# Fitting a minibinder to a helical surface on a Hoyosellaceae esterase

The chemical problem at this site was how to hold a largely nonpolar surface that has charged edges. The target, an esterase family protein from Hoyosellaceae, offered helices rich in alanine, valine and proline, with loops and acidic side chains around them. All structures and binding changes described here were computed predictions, not measurements.

Target sequence: MASPSTASIAREDQISDAQTDIYISSPAMQRTILVHVLHPSHSAPRPSFYLLDGNEARYEQSDWIAKTSIVEFASTKNVNVVLPAGGEGSHYTDWQQTDPKFGVYKWETFLAEELPPIIDARFNGNGRNAIGGTSMGGQAAFTLATRNPELFRGAIGISACPLVAPEPYQNSVRAGIASRGGDATNMWGPRDAPGWFEHDPAQNLDALRGKPIYLYAGSGAPGIYETQVDDAQETVTVGGPIEAAALVCSTDFAARLIDEGIIPTVDFRSSGTHSWPYWNDAIRSAWPTVEAAVGGP

Starting minibinder, 73 residues: MELKRFVERLDDDQLEIFYEVRDRARKIKEGGNPPDAYSDLIRLLRRRVGPGDSDFLFEILFYFYLIIEDDDI

A model of the two together, with the target as the first chain:
Amino acid sequence: MASPSTASIAREDQISDAQTDIYISSPAMQRTILVHVLHPSHSAPRPSFYLLDGNEARYEQSDWIAKTSIVEFASTKNVNVVLPAGGEGSHYTDWQQTDPKFGVYKWETFLAEELPPIIDARFNGNGRNAIGGTSMGGQAAFTLATRNPELFRGAIGISACPLVAPEPYQNSVRAGIASRGGDATNMWGPRDAPGWFEHDPAQNLDALRGKPIYLYAGSGAPGIYETQVDDAQETVTVGGPIEAAALVCSTDFAARLIDEGIIPTVDFRSSGTHSWPYWNDAIRSAWPTVEAAVGGP
Amino acid sequence: MELKRFVERLDDDQLEIFYEVRDRARKIKEGGNPPDAYSDLIRLLRRRVGPGDSDFLFEILFYFYLIIEDDDI
């Protein structure tokens, strides 16, 4: 029986030779968290890549699994790809207060303290980790990488806004949480509270120095995947503006990195909306940065 | 309250741009999706917003999206 004070695998389902789903009893969050692990079939040590969802992250399945071909792509890689489910509206952080909608969220404790020892022990992780995500998850990847510099050796942001404290960016974080029924003041406090600055990657860019960094954003203009839907104009009108905003923010973040002598790989496209088909392409383009971060197979 | 705070700090030119963007978003929400709605928005912003005003550009794009998608904004 697993101790309630120590995170442990409560259940395991082997989906294939290359995918195992684990259900982790998390003392920090007082609940069981589903994590998909895409892994090599061999037993040799390998690095791990933690890949996070967007704002609607549901407890039943990672959207990377549900909406992309990540399983097929990862099957050829000598890397554990670790895909937590259940982070709706969480920004993958430790909330300062219990939220009436979300309850107890301690996602940074889960991802940075509880989960990595389990991945290393069960899936032959070699201790070299990178982290990435899309939208909310992309911002969270940079917050986690800058707050846990000895754990994460590189960071991947796809259609993300990696800044949270400056007023325009904090406003978008607050609005995104509210759209899921939560209250961002329960997360990091009132507008000028230290929590916002302590979780803003721009306040600790030195944590990224010498590390591979990848930033992707589309322009918001319709691209190849909009020619394949009946309501392409509506898709562009909704997904275009938010992707254009992500591009503005990612450009600002890249400039802040460059000003500090930290050179990211920048993949800003002339088209593309805020949608999973583009993110399926983007994770493939990001992969050399993942490999550089963790030293390859 | 976040929108009110944003609007209160806009200068006259920015406020004019904000009302134009808000009106476009409201038309989409009320009456559907006019042809070239996003292209028209981008043309407006390129004409009216300088490259050094990324804070305003970010927030305008985000509020355009929110007015269409979120009844509480």

The binder laid its fourth helix across the site, presenting Leu57, Phe58, Leu61, Phe62, Phe64 and Tyr65. Tyr38, on its third helix, hydrogen-bonded to the backbone of target Gly240, while Arg5 and Arg9, on its first, formed salt bridges with target Glu167. Each new design was made from the best so far, the incumbent, and compared with it. Every change was to the binder.

## The polar edge around target Pro168

When Arg5Ile, Asp55Gln and Glu59Leu were made together, predicted binding went down. Arg5 had paired with target Glu167, although it also lay near the like charge of target Arg191. Asp55 and Glu59, on the fourth helix, had rested on target Pro168, with Glu59 hydrogen-bonding to target Asn171. Isoleucine and leucine could supply neither polar interaction, but the variant had no reliable placement, and the blame could not be divided.

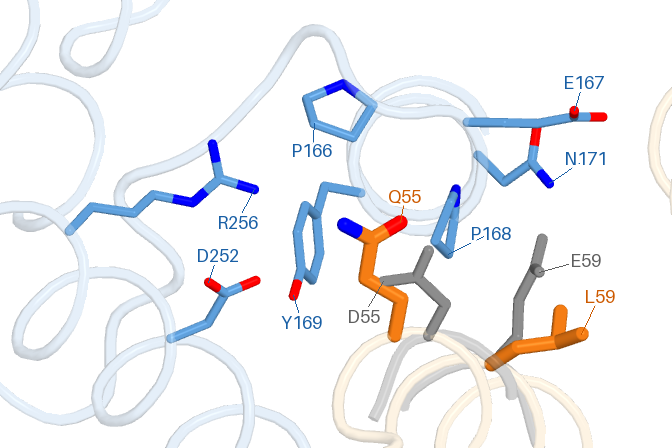
Asp55Gln and Glu59Leu near target Pro168, Asn171 and Asp252, with old side chains in gray, new ones in orange and target residues in blue. Only one of the repeated predictions is pictured each time, with dashes for its possible hydrogen bonds; the text counts only contacts that most of the models share.

Glu59Asp on its own was a predicted setback, leaving the binding mode uncertain. Aspartate kept the charge but was one methylene shorter, which suggested that reach mattered for lying against target Pro168 while bonding to Asn171.

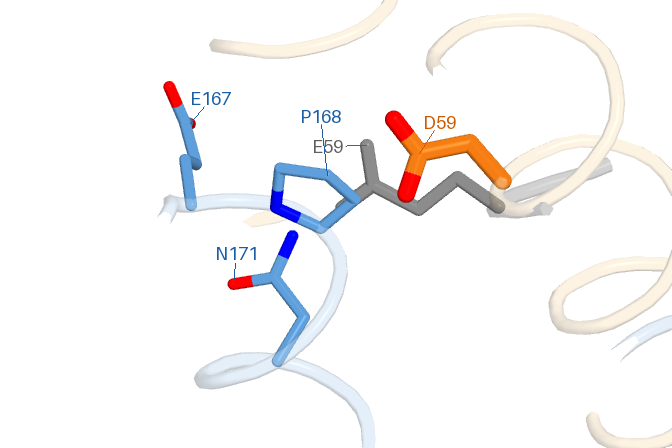
Glu59Asp beside target Glu167, Pro168 and Asn171.

## The fourth helix and its neighbours

Where Glu2Arg, Leu61Tyr and Tyr65Leu were combined, modelled affinity slipped. Glu2, on the first helix, had formed a salt bridge with target Arg191, so the charge reversal could have been repulsive. Leu61 had covered target Ala244 and Ala245, and Tyr65 had met target Val238 and Ile242. No dependable complex emerged to show which change was responsible.

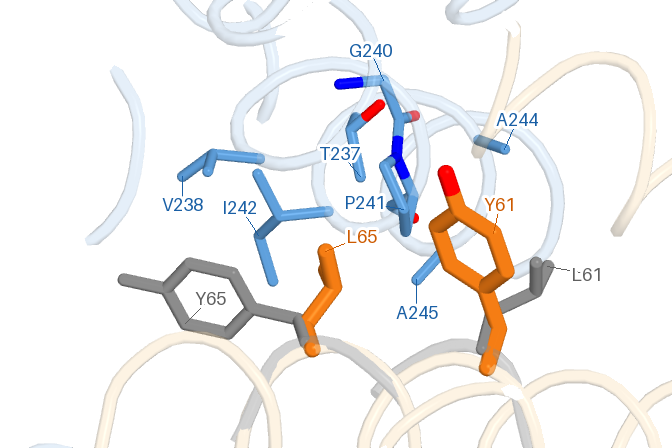
Leu61Tyr and Tyr65Leu, laid onto the earlier design's pose, near target Val238, Ile242, Ala244 and Ala245.

With Leu57Ala, the computed association seemed to deteriorate, and the binder no longer docked convincingly. Leu57 had packed against target Val248, and a methyl group was probably too short to keep that hydrophobic contact. The starting design remained the incumbent.

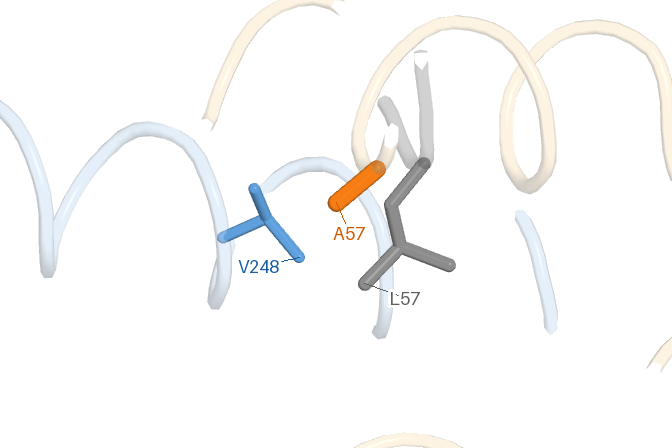
Leu57Ala opposite target Val248.

Making Ile28Phe, Ser54Arg and Leu61Tyr together sent predicted binding up. Phe28, on the second helix, kept the isoleucine's contact with target Thr237 and added a backbone hydrogen bond with target Gln233. Ser54 had only grazed target Val248 and Asp252, whereas the longer arginine packed against both and formed a salt bridge with the aspartate. Tyr61 still covered target Ala244 and Ala245 but extended to Pro241 and Val248, as a broad ring can over small side chains.

Elsewhere, binder Phe58 gained target Val248, while binder Asn33 lost its packing on target Gln233 and Thr237 and its hydrogen bond to the latter. No single change could be credited, though Tyr61 was evidently tolerable in this company. All three were carried forward in the new incumbent.

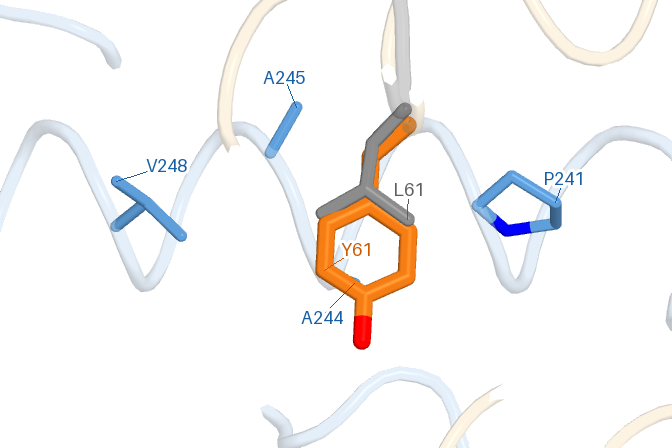
Leu61Tyr against target Pro241, Ala244, Ala245 and Val248.

The combination of Phe58Tyr, Glu59Lys and Tyr63Gln was a large predicted setback. Phe58 had nestled among target Cys161, Pro168, Tyr169, Ser172, Ala245, Val248 and Cys249, a mostly nonpolar pocket where an added hydroxyl might fit poorly. Lysine reversed the charge of the residue that had bonded to target Asn171, which Tyr63 had merely brushed. Without a trustworthy pose, these effects could not be separated.

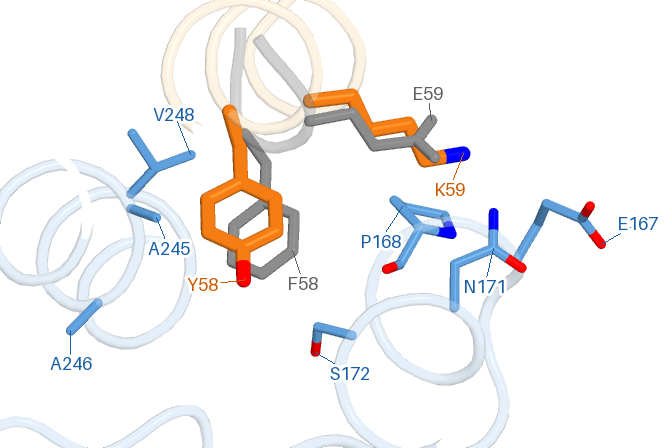
Phe58Tyr and Glu59Lys, laid onto the earlier design's pose, near target Pro168, Asn171, Ser172 and Ala245.

Where Tyr65His was made, modelled affinity was roughly preserved. The tyrosine had packed against target Val238, while the smaller histidine only skimmed target Thr237, and binder Asn33 regained contact with target Gln233. The Val238 contact thus appeared dispensable here, but with no clear gain the incumbent kept Tyr65.

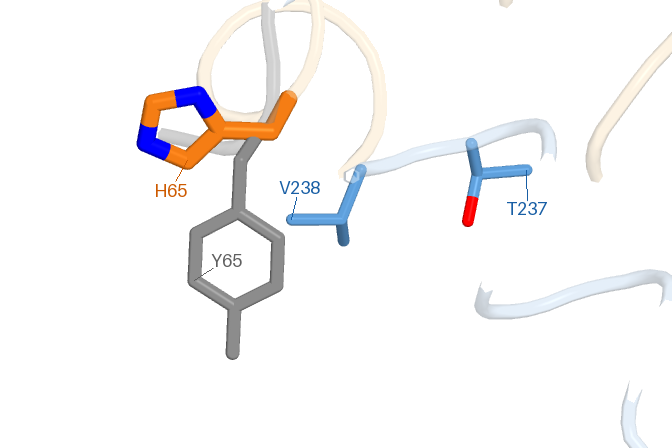
Tyr65His near target Thr237 and Val238.

## Contacts near target Asn171, and the third helix

With Glu59Ala, the computed association seemed to deteriorate sharply, and no arrangement of the complex was credible. Alanine could not hydrogen-bond to target Asn171 through its side chain and offered less surface to Pro168. Either loss might have mattered.

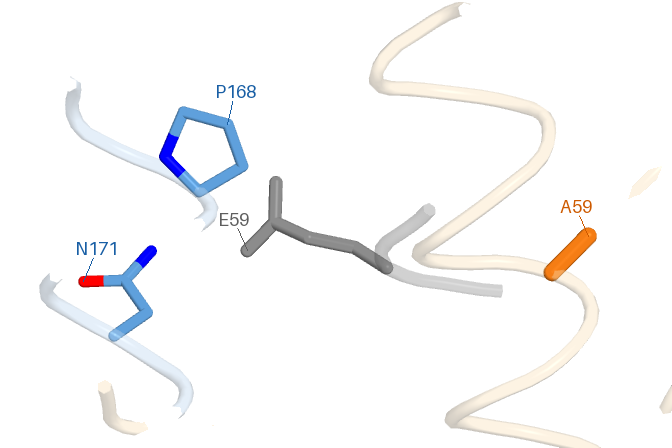
Glu59Ala, laid onto the earlier design's pose, beside target Pro168 and Asn171.

When Pro34Asn and Phe58Val were made together, predicted binding fell steeply, and the binder's position became uncertain. Pro34, at the start of the third helix, had made no consistent target contact. Valine would have left much of the Phe58 pocket empty, which seemed the likelier cause, although losing the proline might also have disturbed the binder's fold.

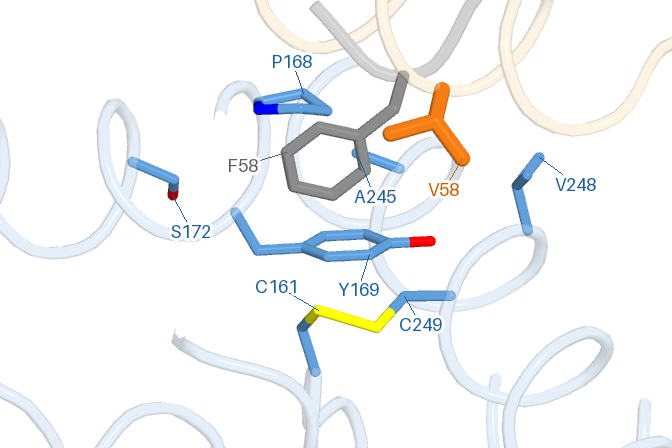
Phe58Val in the pocket lined by target Cys161, Pro168, Tyr169, Ala245 and Cys249.

Glu59Met proved a major setback in the predictions, again without a well-defined complex. Methionine had the length to reach target Pro168 but was a poor hydrogen-bonding partner for Asn171. Taken with the aspartate and alanine results, this implied that the position needed both glutamate's reach and its polar tip, a reading consistent with the designs carrying leucine or lysine.

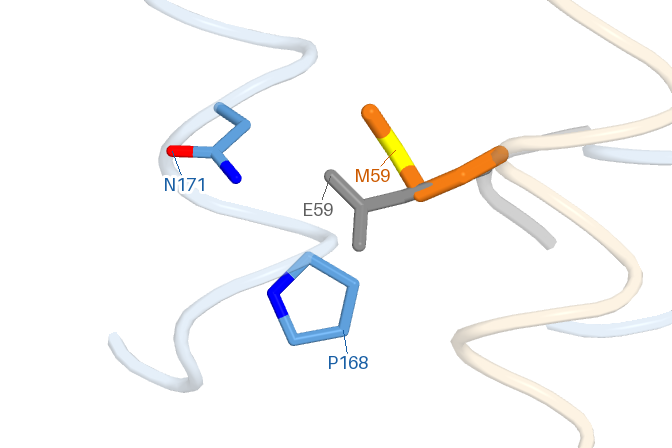
Glu59Met, laid onto the earlier design's pose, next to target Pro168 and Asn171.

Where Pro34Gln, Tyr63Leu and Tyr65Leu were combined, modelled affinity dropped far, and docking was unreliable. The old contacts explained little: Pro34 had no stable partner, Tyr63 scarcely met target Asn171, and Tyr65's contact with target Val238 had already seemed expendable. Both Tyr65Leu and the loss of Pro34 had now appeared in two weaker designs, but neither had been tested alone.

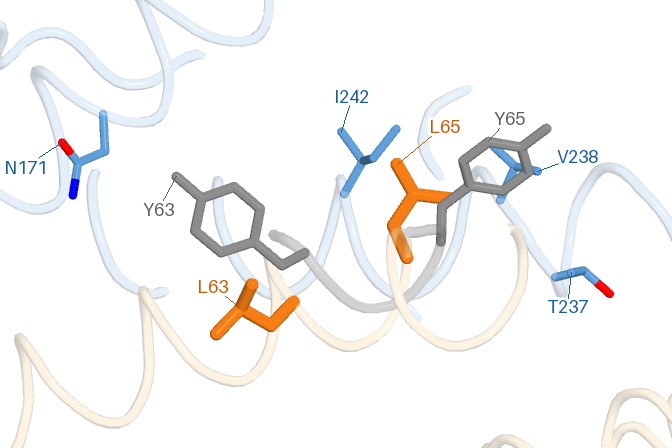
Tyr65Leu and Tyr63Leu near target Asn171, Thr237, Val238 and Ile242.

With Pro35Phe, the computed association improved greatly. The proline, early in the third helix, had made no lasting contact with the target. The phenylalanine packed against target Pro222, Ala232, Thr235 and Val236, and binder Tyr38 also came to rest on Pro222. The gain belonged to this one change, presumably because the ring covered a largely nonpolar patch that proline could not reach. This design became the incumbent.

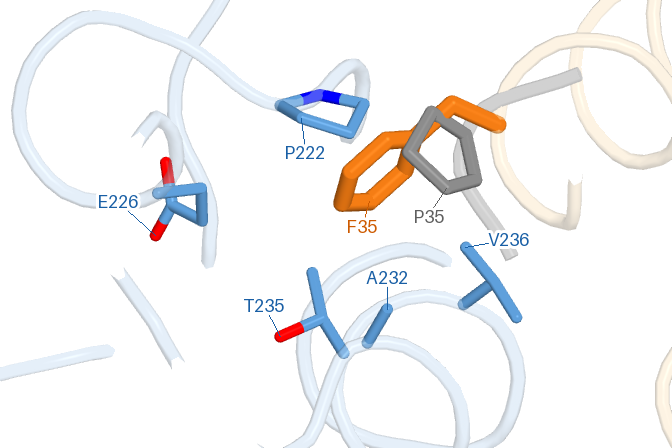
Pro35Phe among target Pro222, Glu226, Ala232, Thr235 and Val236.

## The flanks at target Ala221 and Pro241

Adding Glu2Met and Ile42Leu raised predicted binding. Neither old residue had a persistent contact in the incumbent, where Glu2's original salt bridge was no longer steady. Met2 packed against target Asn171, and Leu42, on the third helix, reached target Ala221, while binder Tyr61 lost touch with target Pro241. Leucine's different branching and methionine's flexibility may each have helped, but their contributions were not isolated. Both were kept.

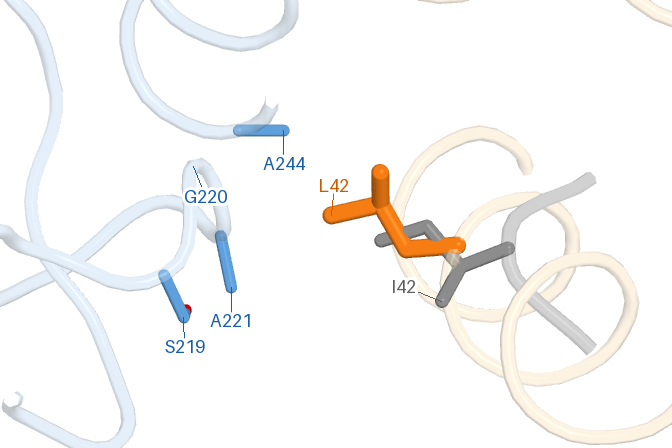
Ile42Leu beside target Ser219, Gly220, Ala221 and Ala244.

The pairing of Phe64Val with Asp71Met was a severe predicted setback, with no clear binding mode. Phe64, on the fourth helix, had lain across target Thr237 and Pro241, a span valine would struggle to cover. Asp71, in a loop, had no regular target partner. Loss of the ring was therefore the more plausible cause, though unproven.

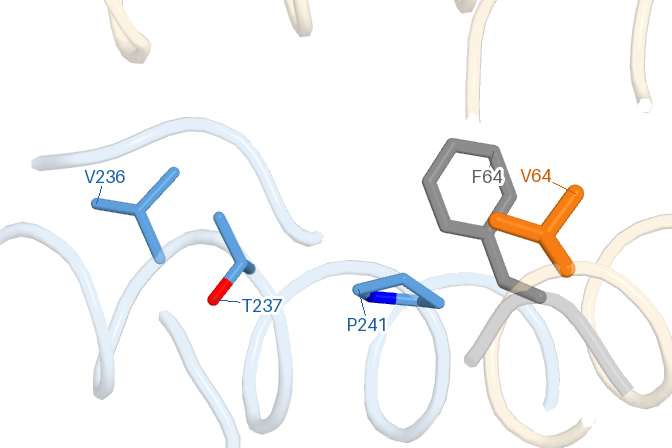
Phe64Val near target Val236, Thr237 and Pro241.

## What the site asked of a binder

The best design overall carried Glu2Met, Ile28Phe, Pro35Phe, Ile42Leu, Ser54Arg and Leu61Tyr. It was predicted to bind far better than the starting design, with a confidently modelled interface.

Final sequence: MMLKRFVERLDDDQLEIFYEVRDRARKFKEGGNPFDAYSDLLRLLRRRVGPGDRDFLFEIYFYFYLIIEDDDI

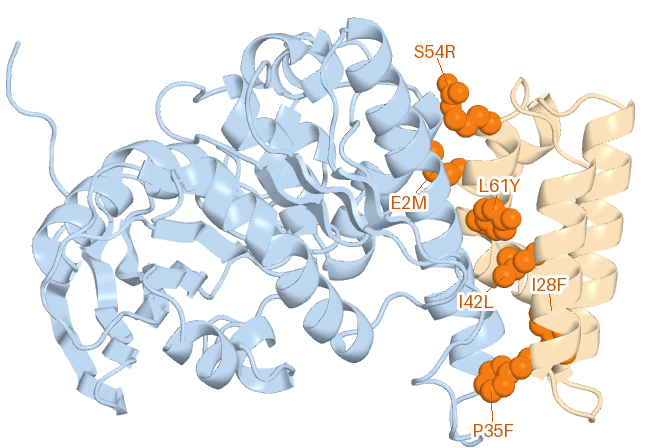
The whole final complex, with the target in pale blue, the binder in pale orange and side chains that differ from the start as orange spheres.

The predictions favored broad hydrophobic coverage, bordered by well-placed polar groups. The clearest single-change evidence supported an aromatic ring at binder position 35 against target Pro222 and Val236, leucine over alanine at 57 against target Val248, and glutamate at 59 for target Pro168 and Asn171.

The modelled core also included Phe58 in its pocket, Phe64 over target Pro241, and the untested Phe62 and Tyr38. At the rim, binder Arg5 and Arg9 paired with target Glu167, and Arg54 with target Asp252. Arg54, Phe28 and Tyr61 were favored only as a group, as were Met2 and Leu42. Position 65 tolerated histidine.

The predictions argued against shortening Glu59 or making it nonpolar, and against trimming Leu57. Less certainly, because other changes came with them, they discouraged replacing Phe58, shrinking Phe64, removing Pro34 or placing leucine at 65.